Side-chain substitutions in an antibody Fv against a Gracilibacillus thioredoxin

The target, the thiol reductase thioredoxin: MKLMLLKTKACPKCEVVYRFLSQMDVPFQVIDLVDQQEMAESYKVMSVPTTILLDNLNRELNRCIGVNPMELEEMVHIMKKGEESHV

The starting Fv: VH: EVQLVESGGSVVQPGRALRLSCAASGITSNYKQMYWVRQAPGKGLEWLGVISRLTGLKYYADSVKGRFTISRDNSKNTLYLQMNSLRIEDTAVYYCAKSLKDDEKDNNGMDVWGQGTTVTVSS VL: QSVLTQPRSVSGSPGQSVTISCTGTSSDVGRYILDSWYQQHPGKAPKFMIYDVSKRASGVPDRFSGSKSGNTASLIISGLQAEDEADYYCSSFSLSNIWVFGGGTQLTVL

Predicted starting complex, target first:
């Protein structure tokens, strides 16, 4: 599974989500939509921050729009359970 | 559209237990979180807890932690509040609420509320 | 004491604007995110009005608006009407998934 945070610079909500995920002891990719503008269209992201959980085939399993710590924690929980199954 | 109906409120003595239900009807597949909130007579709103419909993760206010348990049955679209060791200060109208629709917008907040069920704890 | 402080009451005349404030304490800065507003008429369930600081819930008139500056959120009601007489609650959430309400503000329309 892969966790992606789509963000921009100068985004206070994005920094909240970034810090939250950094404390959760899981790997995640950071996608800066200024640097990778095509990613917003590819994943149909209309606002930042947006956090997306992908499976091993890059299919979207879930997304969290904005600052929603319960949804973020749920995605991390799913990811950690998937990791345990593969270990 | 979702409608929420609470039930199970009654008059009980201190130390007793009570289970409240919140039945959801309408389009129930497009939100992820449900809440319990109470309001004592003449007082403000007090948030009690939240449960995820997806994973069953739950969190409680400190005032009820250890005494109250939130659960759900997704097959019946029903949320529960198990209240143990009831106290006189638990006397309130109890509301359930749902999160906003899961869409492309921020979805925090308690979007739709039931009309409440009344719990009276008295000797 | 409450994490969120609201004035106990505010009043205004029909057609005027009123502002209801909601302030987080300095000891809770960074733990709670000011988010939403609820309206409650006597004997009724709360009604969802504003979320994400300034977004109106479905069916809420555009005379209701929200803003935030620092640790203070504001609900602004312009063109005040008699039916706006109600109690108003702000709420916030923490990154620990805990929600809190302010103590509530009674709006009287004179």
């Amino acid at each position: 599974m892969k966790l992606m945070l789509l963000k921009t610079k100068a985004c206070p909500k994005c920094e909240v989500v970034y810090r939250f995920l950094s404390q959760m002891d899981v790997p995640f990719q950071v996608i800066d939509l200024v640097d990778q503008q095509e990613m917003a269209e590819s994943y149909k992201v209309m606002s930042v921050p947006t956090t997306i959980l992908l499976d091993n085939l890059n299919r979207e399993l879930n997304r969290c729009i904005g600052v929603n710590p319960m949804e973020l924690e749920e995605m991390v929980h799913i990811m950690k359970k998937g990791e345990e199954s593969h270990v | 559209e979702v409608q929420l109906v609470e039930s199970g409120g009654s008059v009980v003595q201190p130390g007793r237990a009570l289970r409240l239900s919140c039945a959801a009807s309408g389009i129930t597949s497009n939100y992820k979180q449900m809440y319990w909130v109470r309001q004592a007579p003449g007082k403000g709103l007090e948030w009690l807890g939240v449960i995820s419909r997806l994973t069953g993760l739950k969190y409680y206010a400190d005032s009820v932690k250890g005494r109250f348990t939130i659960s759900r049955d997704n097959s019946k679209n029903t949320l529960y509040l198990q209240m143990n060791s009831l106290r006189i200060e638990d006397t309130a109208v109890y509301y359930c609420a749902k999160s906003l629709k899961d869409d492309e917008k921020d979805n925090n907040g308690m979007d739709v509320w039931g009309q409440g069920t009344t719990v009276t704890v008295s000797s | 004491q409450s994490v969120l402080t609201q004035p106990r009451s505010v009043s205004g005349s029909p057609g005027q604007s009123v502002t209801i404030s909601c302030t987080g304490t300095s000891s809770d800065v960074g733990r709670y995110i000011l988010d939403s507003w609820y309206q409650q008429h006597p004997g009724k369930a709360p009604k969802f009005m504003i979320y994400d600081v300034s977004k109106r819930a479905s069916g809420v008139p555009d005379r209701f608006s929200g803003s935030k500056s620092g640790n203070t959120a504001s609900l602004i009601i312009s063109g005040l009407q008699a039916e706006d007489e109600a109690d108003y609650y702000c709420s916030s959430f923490s990154l620990s998934n805990i929600w809190v309400f302010g103590g509530g503000t009674q709006l009287t329309v004179l």

The site spans helical residues (K13, V16, F20 and the stretch from P69 to I78), strand residues (N62, R63, I65) and loops (M46, S47, G66 to N68). Antibody residues carry a VH or VL prefix and are numbered sequentially along each chain; unprefixed residues belong to the target. All structures and binding effects here are predicted by computation, not measured. Each design is compared with the template, the best design so far.

The first design combines VH Y59N and VH N108D, and comes out far behind in the prediction. In the template, VH Y59 in CDR-H2 lies against M70 and hydrogen-bonds to E73, while VH N108 in CDR-H3 bonds to the V67 backbone. Asparagine is shorter than tyrosine, and aspartate lacks asparagine's hydrogen-bond donor. The variant has no reliable pose, and either change could be responsible.

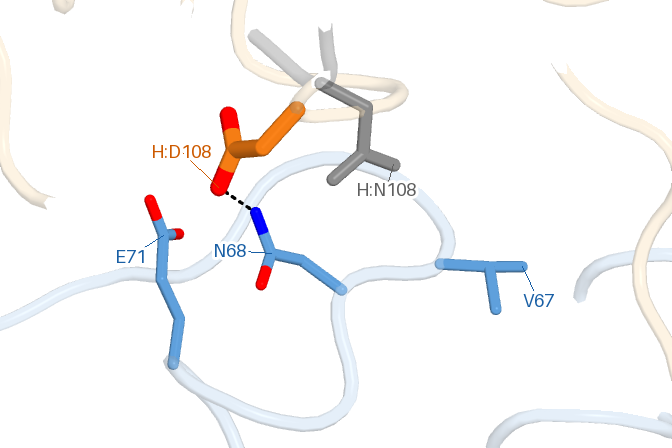
VH N108D near V67, N68 and E71, with the old side chain gray, the new one orange and target residues blue. These views use one predicted model apiece and draw its polar contacts as dashes; the text counts only contacts that most of the models share.

With VH L57Y and VL L95V, predicted binding is greatly reduced. VH L57 rests on E73, and VL L95 in CDR-L3 covers the nonpolar patch of V16, F20 and P69. Tyrosine may crowd the first site or valine underfill the second, but the model cannot place this Fv with confidence.

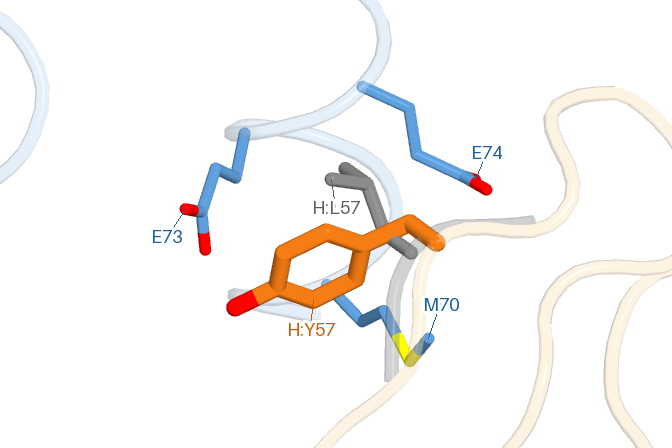
VH L57Y, laid onto the template's pose, near M70, E73 and E74.

VH M34E, in CDR-H1, ranks far better and becomes the template. Neither methionine nor glutamate makes steady target contact. Elsewhere, VH L54 now meets I78 and VH D106 bonds to the V67 backbone, so the effect is probably indirect, perhaps through loop positioning.

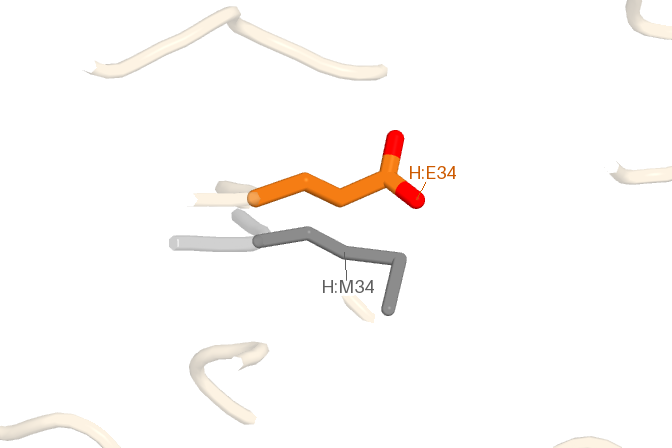
VH M34E, with no target residue close enough to draw.

VH S52A with VH L57V leaves predicted binding essentially unchanged, and the template stands. Alanine gives up serine's hydrogen bond to E74 but packs against M70 and E74, while valine only grazes M70 and E73. VH L54 and VH T55 gain hydrogen bonds to E74, which may offset these losses and that of the VH D106 bond to V67.

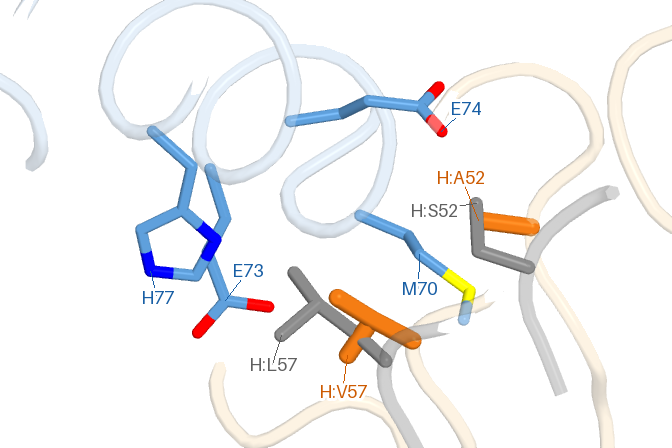
VH S52A and VH L57V near M70, E73, E74 and H77.

VH D106W ranks far worse. The CDR-H3 aspartate forms a salt bridge with K13, lies against I65 and G66, and bonds to the V67 backbone. Tryptophan is uncharged and much larger, and no dependable pose emerges, suggesting that this site suits a compact acid.

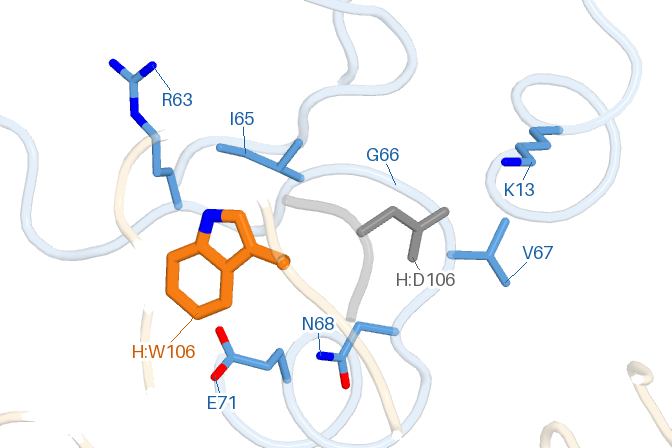
VH D106W near K13, R63, I65 to N68, and E71.

The pair VH K58I and VH E104I comes out ahead in the prediction and is carried forward. VH position 58 has no steady target contact before or after. VH E104 brushes I65, and its replacement brushes both I65 and S47. A nonpolar side chain may suit that edge, but such faint contacts do not explain the gain or assign it to either substitution.

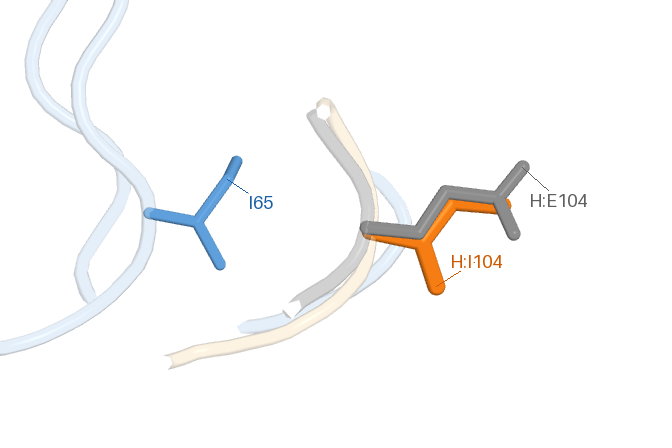
VH E104I beside I65.

VH I104Y with VL N97I ranks about the same and is not kept. Tyrosine reaches M46. In CDR-L3, isoleucine preserves the packing on P69 and M70 but loses asparagine's hydrogen bonds to E73 and the M70 backbone. New packing may balance lost polar contacts.

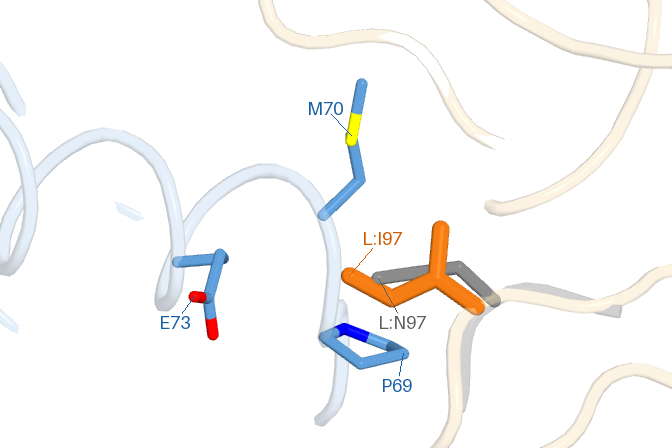
VL N97I near P69, M70 and E73.

For VH L57E with VH D106H, predicted binding is sharply reduced. Glutamate puts a negative charge where leucine rests on E73 and E74, and histidine removes the acidic partner of K13. Both changes look electrostatically unfavorable, though the pose is too uncertain to show what happens.

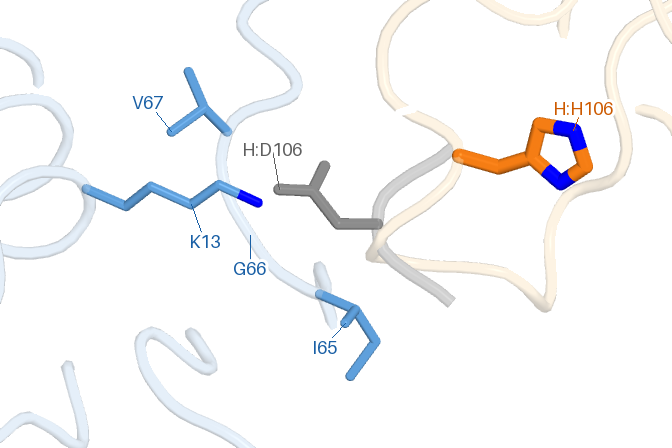
VH D106H, laid onto the template's pose, near K13, I65, G66 and V67.

VH Y59I and VL D52F together come out far behind in the prediction. Isoleucine cannot make tyrosine's hydrogen bond to E73, and phenylalanine cannot replace the salt bridge from VL D52, in CDR-L2, to K13. With no trustworthy pose, either loss is a plausible cause.

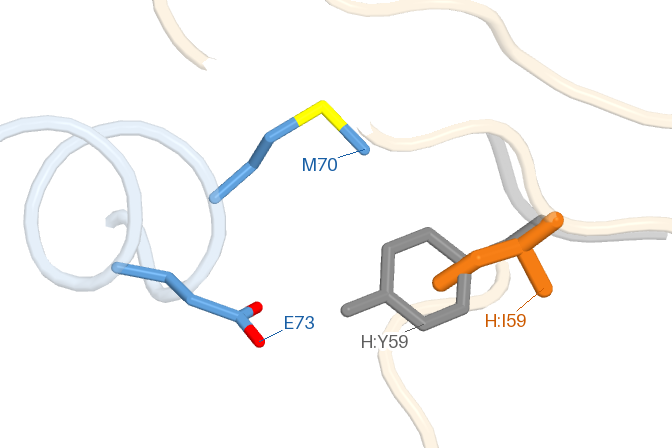
VH Y59I, laid onto the template's pose, near M70 and E73.

The design with VH D102Y and VL F93Q ranks worse. VH position 102 only skims I65 in either form. VL F93 packs against V67 and P69, whereas glutamine makes glancing contacts with N68, P69 and M70. The VH Q33 bond to N68 and the VH D106 salt bridge disappear, and VL K55 comes near the like-charged K13. Losing the ring may let the interface shift.

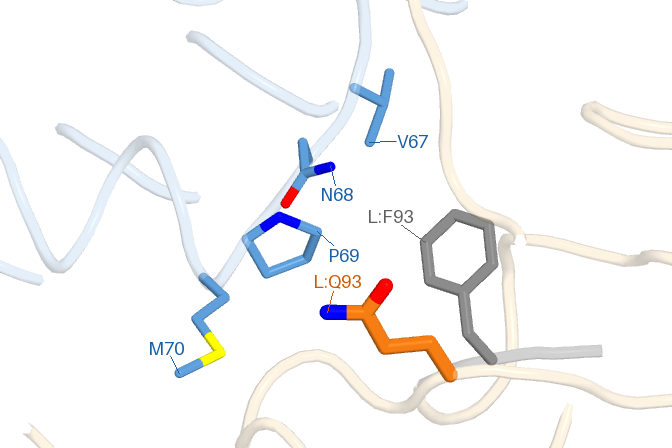
VL F93Q near V67, N68, P69 and M70.

With VL D35I alone, predicted binding is greatly reduced. This CDR-L1 aspartate has no steady target contact, yet the variant lacks a credible pose. Contacts offer no explanation; the residue may support the surrounding loops.

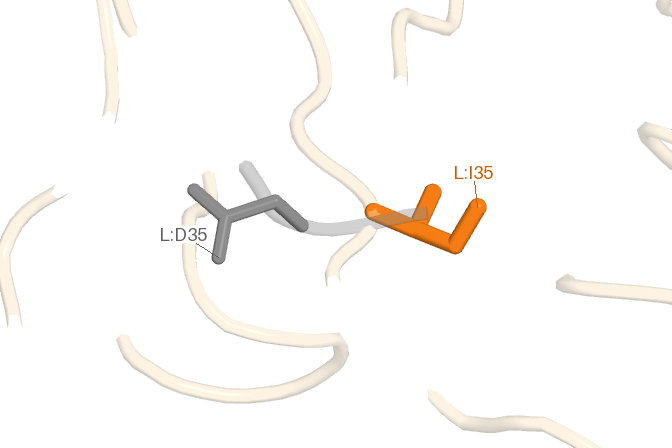
VL D35I, with no target residue close enough to draw.

VH N108S ranks far worse. Asparagine hydrogen-bonds to N68 and the V67 backbone, whereas the shorter serine holds no steady contact. VH Q33 also trades N68 for E74, and VH D106 lets go of G66 and V67. Reaching this target loop appears to steady the neighboring contacts.

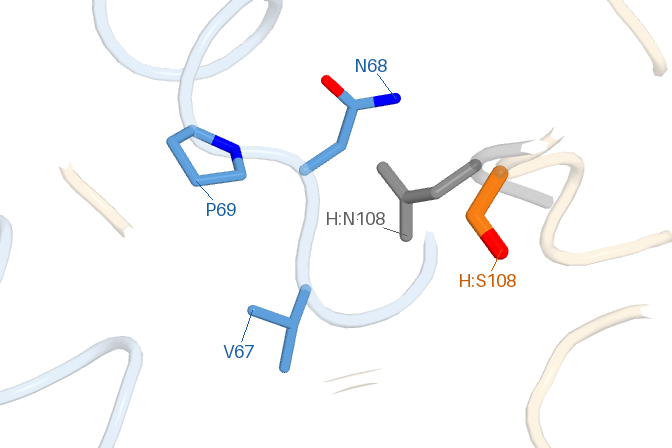
VH N108S near V67, N68 and P69.

VH T55V with VL W99Y improves predicted binding, giving a new template. Valine keeps threonine's packing against E74, H77 and I78, and its backbone bonds to E74. A methyl in place of the hydroxyl may suit the neighborhood of I78. VL position 99 makes no steady target contact in either form, but an indirect contribution remains possible.

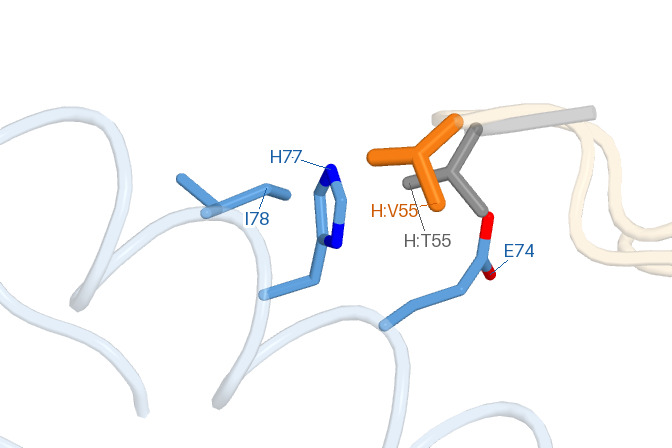
VH T55V near E74, H77 and I78.

VH S52N with VL S94T comes out far behind in the prediction. Asparagine still lies against M70 and E74 but loses serine's hydrogen bond, while VL position 94 stays marginal to P69. Since the earlier alanine design lost that bond without an overall penalty, extra bulk is a likelier cause, although the threonine may contribute.

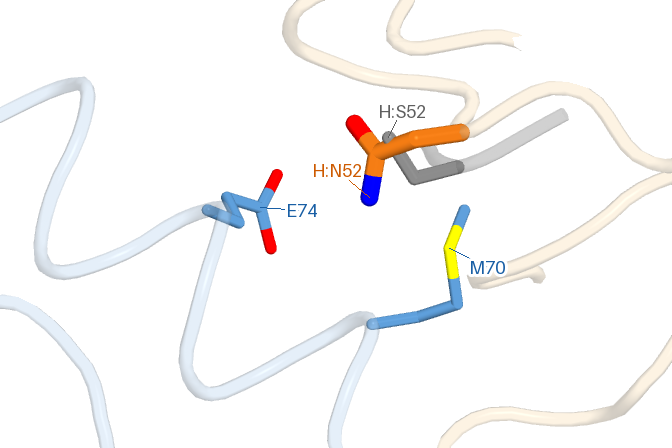
VH S52N near M70 and E74.

Predicted binding is reduced with VH V50I and VL L95V. VH position 50 packs on M70 either way. VL V95 keeps F20 and P69 but no longer reaches V16, and added CDR-H2 packing on M70 and E73 does not make up the deficit. Both designs containing this valine fall behind, consistent with a preference for leucine's reach, though neither isolates it.

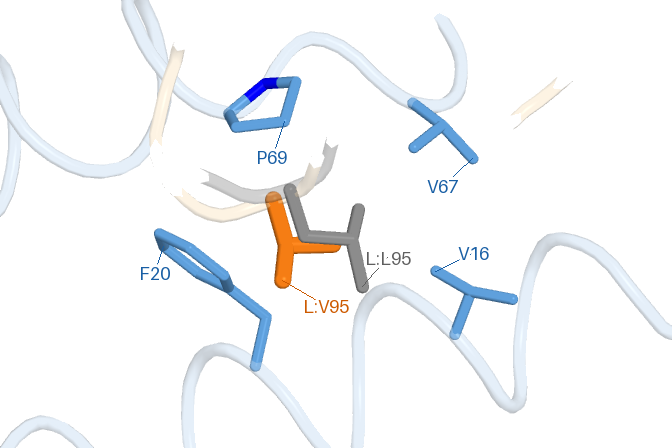
VL L95V near V16, F20, V67 and P69.

VH D106S with VH N108Y ranks worse. Serine retains I65 but loses G66 and the K13 salt bridge. Tyrosine lies along G66 to N68 and keeps the V67 backbone bond, though not the bond to N68. That retained hold may explain why the drop is smaller than with serine at VH 108.

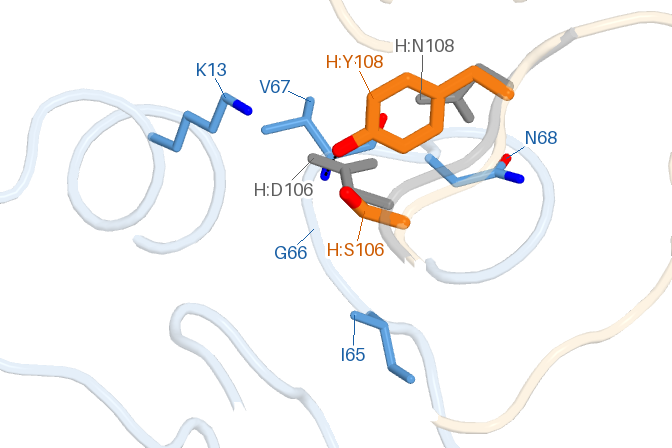
VH N108Y and VH D106S near K13 and I65 to N68.

The best design carries VH M34E, VH T55V, VH K58I, VH E104I and VL W99Y. It ranks far better than the start, with a confidently predicted interface in which VH I104 meets M46 and VH K32 and VH K101 form salt bridges with E71.

Its sequence: VH: EVQLVESGGSVVQPGRALRLSCAASGITSNYKQEYWVRQAPGKGLEWLGVISRLVGLIYYADSVKGRFTISRDNSKNTLYLQMNSLRIEDTAVYYCAKSLKDDIKDNNGMDVWGQGTTVTVSS VL: QSVLTQPRSVSGSPGQSVTISCTGTSSDVGRYILDSWYQQHPGKAPKFMIYDVSKRASGVPDRFSGSKSGNTASLIISGLQAEDEADYYCSSFSLSNIYVFGGGTQLTVL

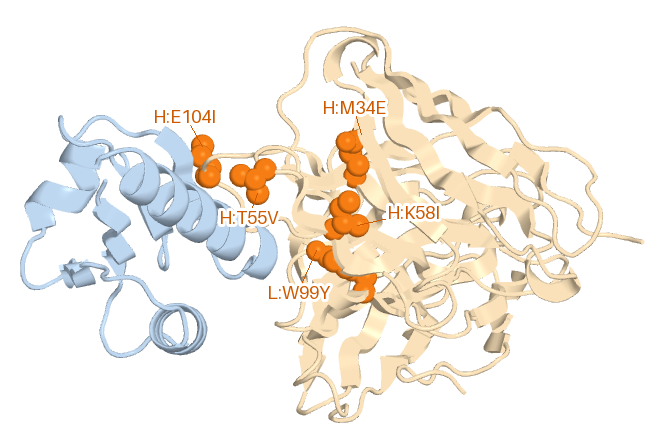
The whole complex, target pale blue and binder pale orange, with side chains that differ from the start as orange spheres.

The predictions favor acids facing K13, at VH 106 and possibly VL 52, and asparagine at VH 108 to bond with the V67–N68 loop. Evidence from paired substitutions points to phenylalanine at VL 93 and leucine at VL 95 over the nonpolar patch around P69. Along the helix from M70 to I78, it points to a small residue at VH 52, modest aliphatic side chains at VH 55 and VH 57, and tyrosine at VH 59. Bulk or negative charge at VH 57, a larger residue at VH 52 and loss of the partners of K13 appear best avoided. Positions without steady target contact also matter: the predictions favor glutamate over methionine at VH 34 and aspartate over isoleucine at VL 35.